Changing a nanobody's loops against a cupin domain

An arginine on one of the target's strands is the most distinctive residue of this site, its long, positively charged side chain lying between a hydrophobic patch and a stretch of polar and charged residues. The target is a cupin type-2 domain-containing protein from Corynebacterium, and the binder is a 118-residue nanobody. All structures and outcomes here were computed, and none was measured.

Target sequence: MNPSIPGLTITELPESLARPETERRLPSTGRIFKAPGADIISFTFSPGQVLGDHHAPYPITVHCLIGEVDFAIGEDTIRMKEGTLLHLEEGITHHVQATADATEPATILVSLLTGGREAQQ

Starting nanobody: EVQLVESGGGLVQPGGSLRLSCAASDYNFDVYDMGWYRQAPGKGREFVAAILLGGIKLYADSVKGRFTISRDNSKNTVYLQMNSLRAEDTAVYYCAADESGRVNYEYWGQGTQVTVSS

Predicted starting complex, target first:
């Protein structure tokens, strides 16, 4: 049981990670928590799933927790393996997808570094 | 559980615009991934656009650059702005919502008809 302490937000992974879904074209999502300065979201990619070209209105970190995904910016693709952590500046278009050879789900943790401001559209 | 009600469909000329709205009944609207799907006669339901947790917007290739999804959490509403409409966009448009971690989109609206014809 997690304590209730003012200013503290705590959760346990992996129980809060997005569960795999195979009947969607998009990855499943799961908010880990939303707190002042950060919005923490997991994405779980079953084989064949793609989070197509998009950008965030905040800087983000992306941490590959389970399995592998392909993270692409323009013509450049980075195979993110378990433990790979990256930072991306706001406004940069990217896409993320299950690897072509995936047979099992993969999960990334995305931290939106909001700095206490609301998202721009 | 959430109830979804679409509005804003109608008849429009090619090249015209429509704005669809989807009002949600759940007071904690920002925990849902929201999406728009469409179904033309004789075809399966097709993905159009989604706005996910964190404000991520996704579009089917067939609508990129013409359609814009947005949400207003203070009004529990998601919108689909449809510009440069074509005959091929004719369909019933459905709003869908999914609480994170679900197997499928759990909640669907009743649909609103969009017809693009001369």
């Amino acid at each position: 049981m997690n304590p209730s302490i003012p200013g503290l937000t705590i959760t346990e992974l992996p129980e809060s990670l997005a569960r795999p879904e195979t009947e969607r074209r998009l990855p499943s999502t799961g908010r880990i928590f939303k707190a002042p300065g950060a919005d923490i979201i997991s994405f779980t990619f079953s084989p064949g799933q793609v989070l197509g070209d998009h950008h965030a209105p905040y800087p983000i970190t992306v941490h590959c927790l389970i399995g592998e995904v392909d993270f692409a910016i323009g013509e450049d693709t980075i195979r993110m393996k378990e433990g790979t952590l990256l930072h991306l500046e706001e406004g940069i278009t990217h896409h993320v997808q299950a690897t072509a050879d995936a047979t099992e789900p993969a999960t990334i943790l995305v931290s939106l570094l909001t700095g206490g401001r609301e998202a721009q559209q | 559980e959430v109830q979804l009600v679409e509005s804003g469909g109608g008849l429009v000329q090619p090249g015209g615009s429509l704005r669809l709205s989807c009002a949600a009944s759940d007071y904690n609207f920002d925990v849902y991934d929201m999406g728009w799907y469409r179904q033309a006669p004789g075809k399966g339901r097709e993905f159009v656009a989604a706005i996910l947790l964190g404000g991520i917007k996704l579009y089917a290739d067939s609508v990129k650059g013409r359609f814009t999804i947005s949400r207003d959490n203070s009004k529990n509403t998601v919108y689909l702005q449809m510009n440069s409409l074509r005959a091929e966009d004719t369909a019933v448009y459905y709003c869908a919502a999914d609480e994170s971690g679900r197997v499928n989109y759990e909640y669907w609206g009743q649909g609103t008809q969009v017809t693009v014809s001369s």

Numbering runs sequentially along each chain, without an antibody scheme. That arginine is target R31. At the start, the binder's CDR1 met it through the backbone of D30, CDR2 rested on the hydrophobic patch, and D33 and D98 both paired with target R24. Every change below was made to the binder's parent sequence, meaning the best design so far.

Step 1 was G54F+K57R+L58E, for which we'd expect weaker binding than the parent sequence's. The variant had no reliable pose. Binder G54 had only grazed target R31, I41 and L112, so a phenyl ring may not have fitted, but L58's packing on target L26, L51 and H54 was also at stake.

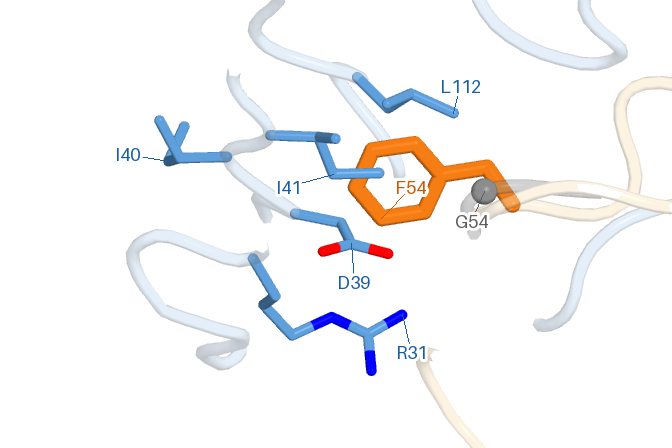
G54F laid onto the earlier pose near target R31, I41 and L112, with the old side chain gray, the new one orange and target residues blue. Dashes in these pictures mark polar contacts in a single prediction; the text counts only contacts that most of the models share.

In step 2, bearing D33T+K57T+S100T, the binder was predicted to bind less strongly. Again it could not be placed with confidence. Binder D33 had formed a salt bridge with target R24 and a hydrogen bond to T29. Threonine cannot supply that charge, which is one possible cause.

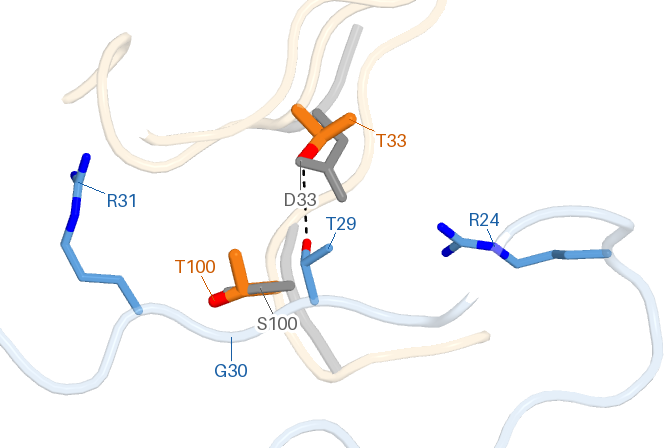
S100T and D33T near target R24, T29 and R31.

In step 3, given K57T+L58V+R102K, predicted binding stayed about level, so the parent sequence was kept. The smaller V58 held on to target L51 but gave up L26, G52 and H54, suggesting that leucine's full reach was dispensable. Binder positions 57 and 102 made only glancing contact before and after.

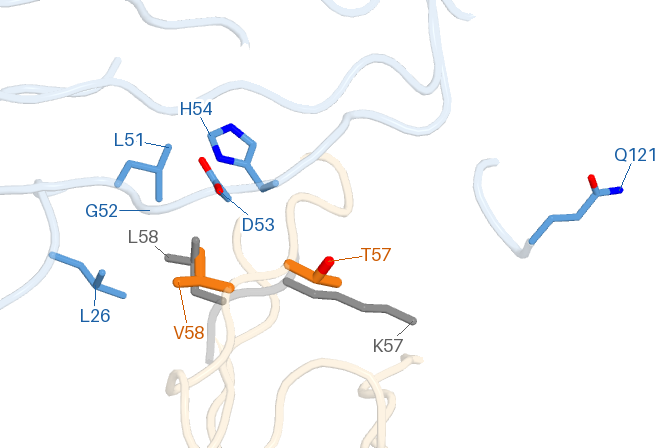
L58V and K57T near target L26, L51 and H54.

With I56T+D98H+S100Q in place for step 4, modelled binding was weaker than for the parent sequence. No dependable pose emerged. Binder I56 had sat against target F43, L51 and H54, a largely nonpolar surface likely to suit threonine less well. D98 had paired with target R24 and S100 had rested on T29, so the blame cannot be assigned.

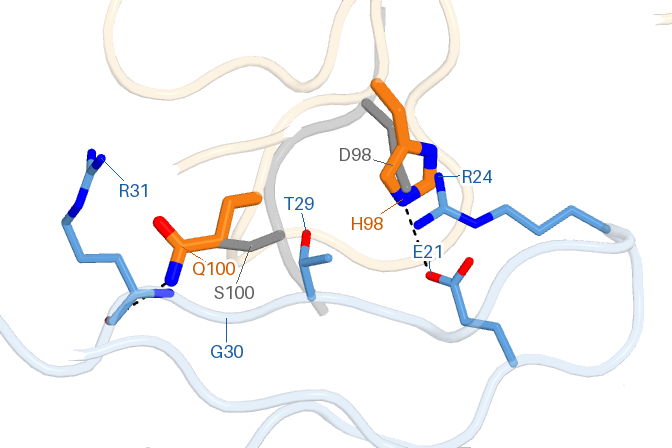
S100Q and D98H near target R24, T29 and R31.

Step 5, D98E, left predicted binding essentially unchanged and was not kept. Glutamate made the same salt bridge to target R24 as aspartate, so the flexible arginine apparently accepted either length.

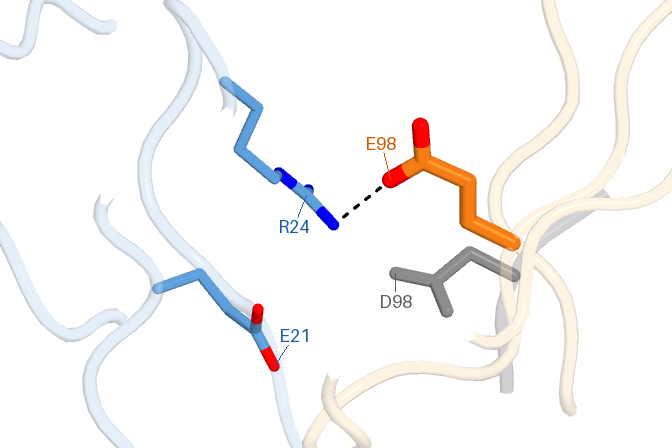
D98E near target E21 and R24.

For the V103T variant of step 6, we'd expect binding on par with the parent sequence's, which stayed in place. Binder V103 had hydrogen-bonded to target E21 through its backbone, while T103 made no lasting contact. That bond seemed to matter little.

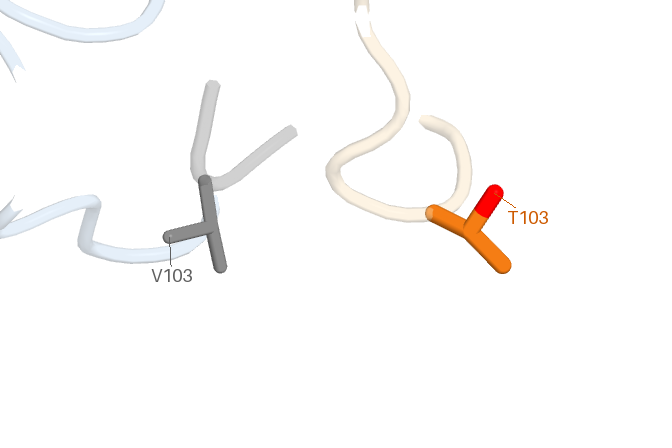
V103T, with the old binder laid onto the new pose and no target residue close enough to draw.

In step 7, bearing V31D+L58D+V103T, the binder was predicted to bind more strongly, and this became the parent sequence. Binder V31 had made no stable contact, whereas D31 formed a salt bridge with target R31. D58 gave up leucine's packing on target L51, G52 and H54, but stayed against L26 and paired with R25. Binder L52 also settled onto target L26 and T29. Since V103T alone had been neutral, the aspartates facing arginines were the likelier contributors, though neither was tested alone.

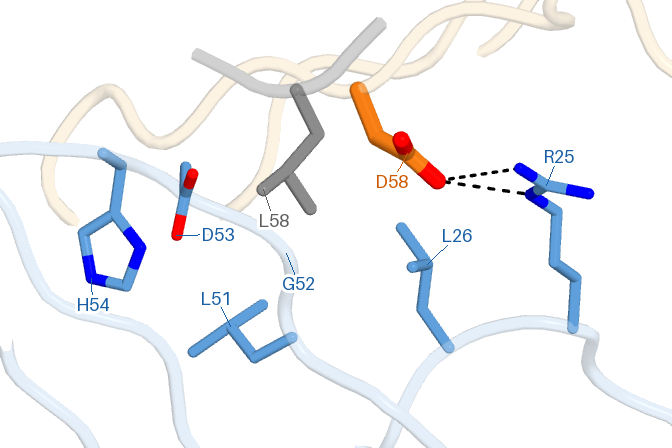
L58D near target R25, L26 and L51.

In step 8, given K57T+D98T+N104Q, predicted binding dropped. T98 avoided aspartate's unfavorable closeness to target E21 but lost the salt bridge to R24. Little replaced it, as Q104 only brushed target E21, like the asparagine before it, and T57 just grazed H54.

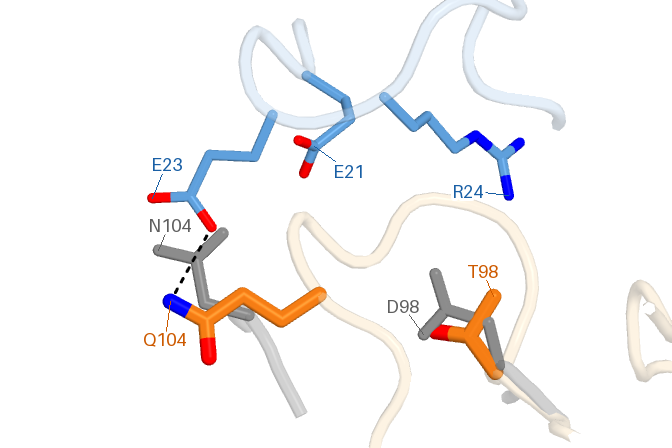
N104Q and D98T near target E21, E23 and R24, with the old binder laid onto the new pose.

With D30T+D31F+Y59R in place for step 9, modelled binding was far weaker. In the parent sequence, binder D30 had paired with target R31 and K34, and D31 with R31. T30 lost contact, while F31 lay against both basic residues and bonded to R31 through its backbone. Packing was apparently a poor substitute for charge here, although R59 also put a positive charge near target R25.

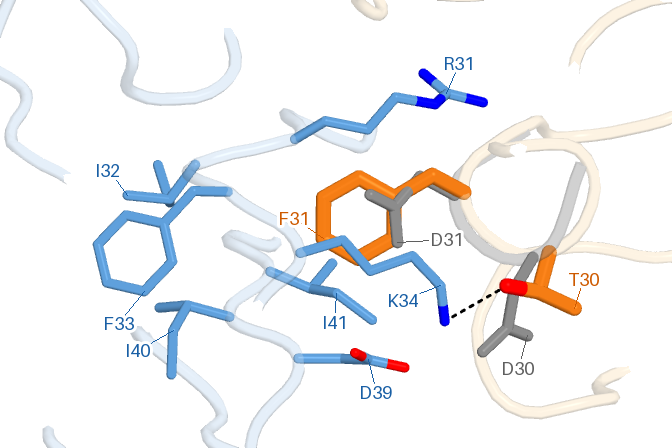
D31F and D30T near target R31 and K34, with the old binder laid onto the new pose.

Step 10, L52V, improved predicted binding and was carried forward. Valine touched target L26 and T29 just as leucine had, so the contacts don't explain the gain. The shorter, branched side chain may simply have fitted more comfortably.

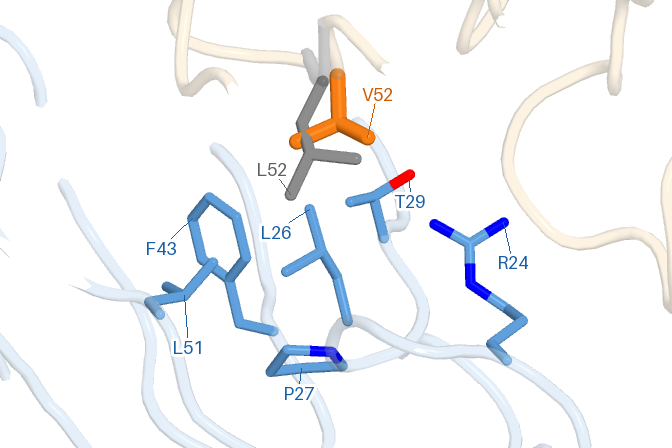
L52V near target L26, T29 and F43.

For the D98T+N104Q+Y105K variant of step 11, we'd expect stronger binding, and it became the parent sequence. Where binder N104 had hardly reached the target, Q104 lay against target E21, R24 and S28, hydrogen-bonding to R24 and the backbone of T29. Binder G101 gained a backbone bond to target R19. Target R24 lost its salt bridges to binder positions 33 and 98 but paired with E106. Binder V52 left target L26, and S100 lost a bond to the T29 backbone.

D98T and N104Q had also appeared in step 8, so their effect seemed to depend on context. This time V52 and K105 were present and K57 was retained. K105 made no stable target contact, so any help from it was probably indirect.

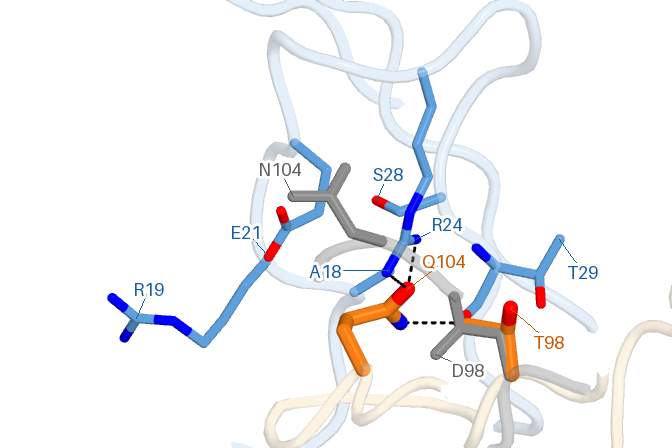
N104Q and D98T near target E21, R24, S28 and T29, with the old binder laid onto the new pose.

In step 12, bearing D33S+D58M+S100T, the binder was predicted to bind much less strongly. M58 moved onto target L51 and G52, and the salt bridge to R25 disappeared along with binder Y59's backbone bond to it. S33 kept the hydrogen bond to target T29 but not the packing, and T100 traded a bond to the target R31 backbone for contact with T29. The new packing apparently did not repay the polar losses.

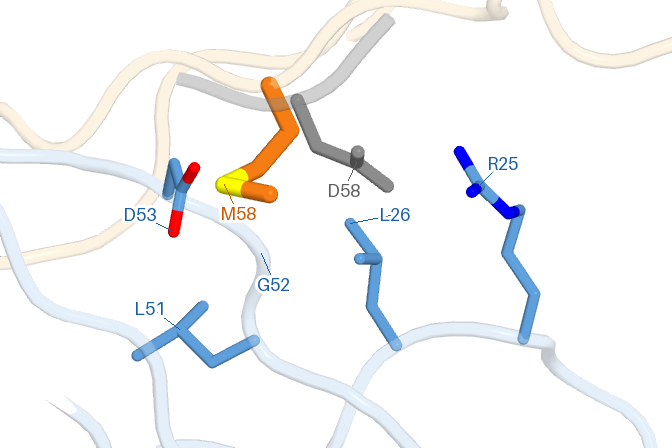
D58M near target R25, L26 and L51.

In step 13, given L53H+S100F+R102Y, predicted binding fell sharply. No trustworthy pose remained. Binder L53 had nestled against target T29, R31 and I41, while S100 and R102 had bonded to the backbone of target R31 and P14, respectively. Aromatic rings may have been too bulky for these positions.

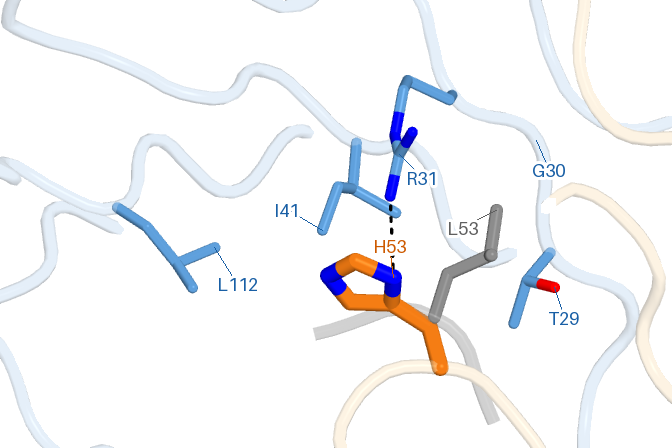
L53H near target T29, R31 and I41.

With V52T+S100H+G101A in place for step 14, modelled binding was far weaker. The pose shifted. Binder G101's backbone bonds to target R19 and T29 gave way to alanine packing on S16 and G30, although H100 picked up a backbone bond to R19. T52 still touched target T29, but binder I56 left F43. Even a methyl group at 101 may have disturbed the close approach of the backbones.

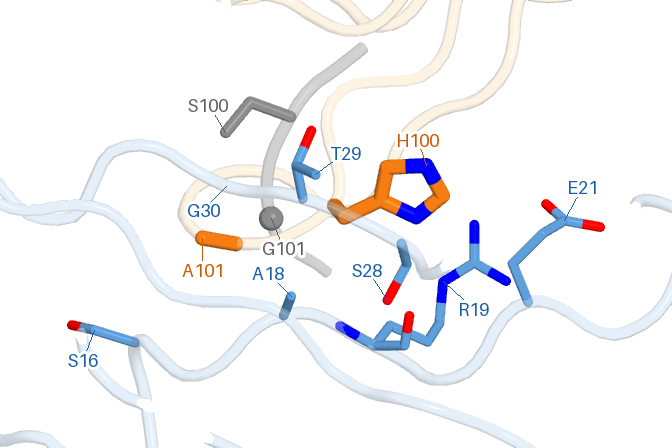
S100H and G101A near target A18, R19, T29 and G30.

Step 15, I56F+D58L+Q104T, greatly reduced predicted binding. F56 left target L51 and reached A56 and L112, while L58 packed on L26, L51 and G52 at the cost of the R25 salt bridge. The shorter T104 retained only contact with target E21, and binder G101 lost its backbone bonds. As in step 12, nonpolar contact did not seem to make up for lost polar ones.

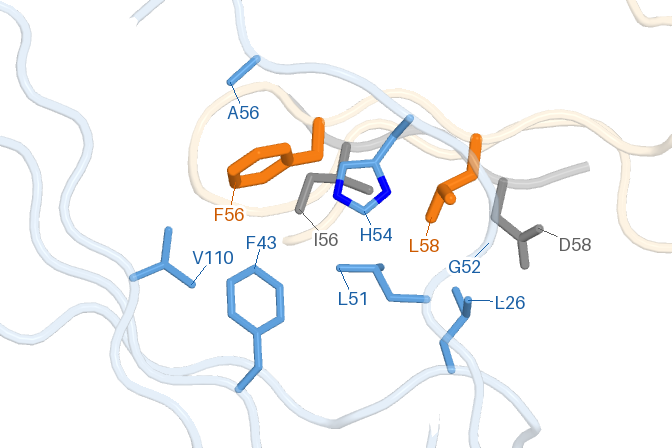
I56F and D58L near target L26, F43, L51 and H54.

For the D31E+D33S+Y59D variant of step 16, we'd expect much weaker binding. E31 still paired with target R31, but S33 again lost its packing on T29, and D59 lacked the backbone bond to R25 that Y59 had made. Binder Q104 also loosened its hold on target R24. Preserving the charge at 31 was evidently not enough.

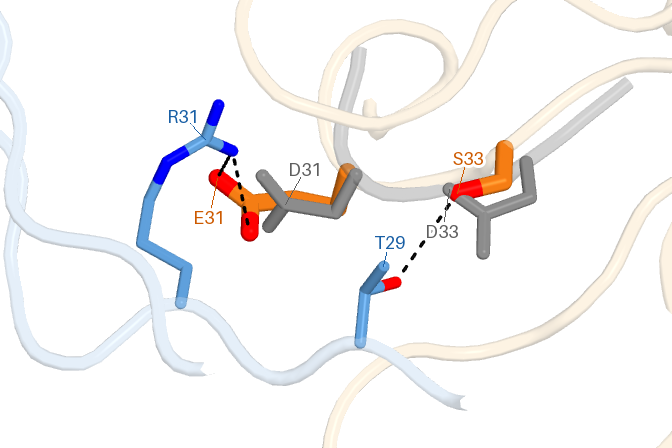
D31E and D33S near target T29 and R31.

In step 17, bearing T98N+G101L+R102N, the binder was predicted to bind far less strongly. Position 98 stayed marginal. L101 leaned on target G30 without glycine's backbone bonds, and N102 lost arginine's contacts with target P14 and E15. Binder D33 regained target R24, but Q104 lost its hydrogen bonds there, suggesting that the CDR3 contacts depended on one another.

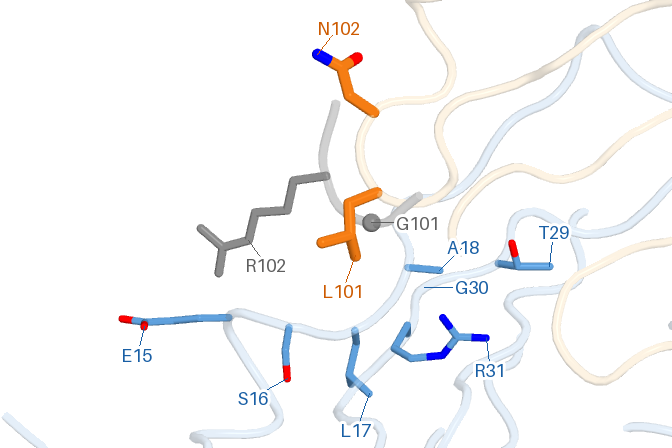
G101L and R102N near target E15, T29 and G30.

In step 18, given D30E+G101L+R102S, predicted binding dropped steeply. The pose moved, and E30 lacked aspartate's salt bridge to target K34. L101 only skimmed target L17 and R31, while S102 exchanged the P14 and E15 contacts for a backbone bond to R19. Every replacement of binder G101 had lost its backbone pairing, though always alongside other changes.

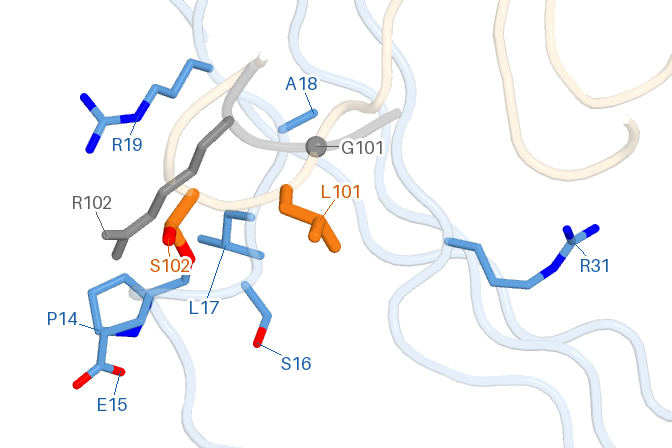
G101L and R102S near target P14, E15, R19 and R31.

The best design overall came from step 11 and carried V31D+L52V+L58D+D98T+V103T+N104Q+Y105K. It was predicted to bind far better than the starting nanobody, with moderate confidence in the modelled interface.

Final nanobody: EVQLVESGGGLVQPGGSLRLSCAASDYNFDDYDMGWYRQAPGKGREFVAAIVLGGIKDYADSVKGRFTISRDNSKNTVYLQMNSLRAEDTAVYYCAATESGRTQKEYWGQGTQVTVSS

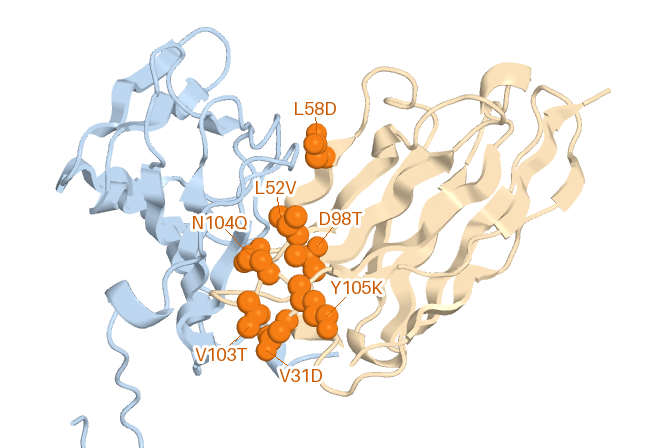
The whole final complex, with the target pale blue, the binder pale orange and side chains that differ from the start as orange spheres.

For this target, the predictions favor acidic binder residues facing its basic ones: D30 at target K34, D31 at R31, D58 at R25 and E106 at R24. Between these they favor modest aliphatic side chains, with binder V52 on target T29, L53 against T29, R31 and I41, and I56 on F43, L51 and H54. Binder D33 also holds target T29, while F47 and the backbone of Y59 meet R25.

In CDR3, the predictions favor a small S100 and a glycine at 101 that can lie close to the target backbone, R102 reaching target P14 and E15, and Q104 bonding to target R24 and T29. They disfavor trading the acids for hydrophobic residues, adding bulk at 100 or 101, and shortening the side chains at 33, 102 or 104. Most of those warnings come from combined changes, and only L52V improved predicted binding when tested alone.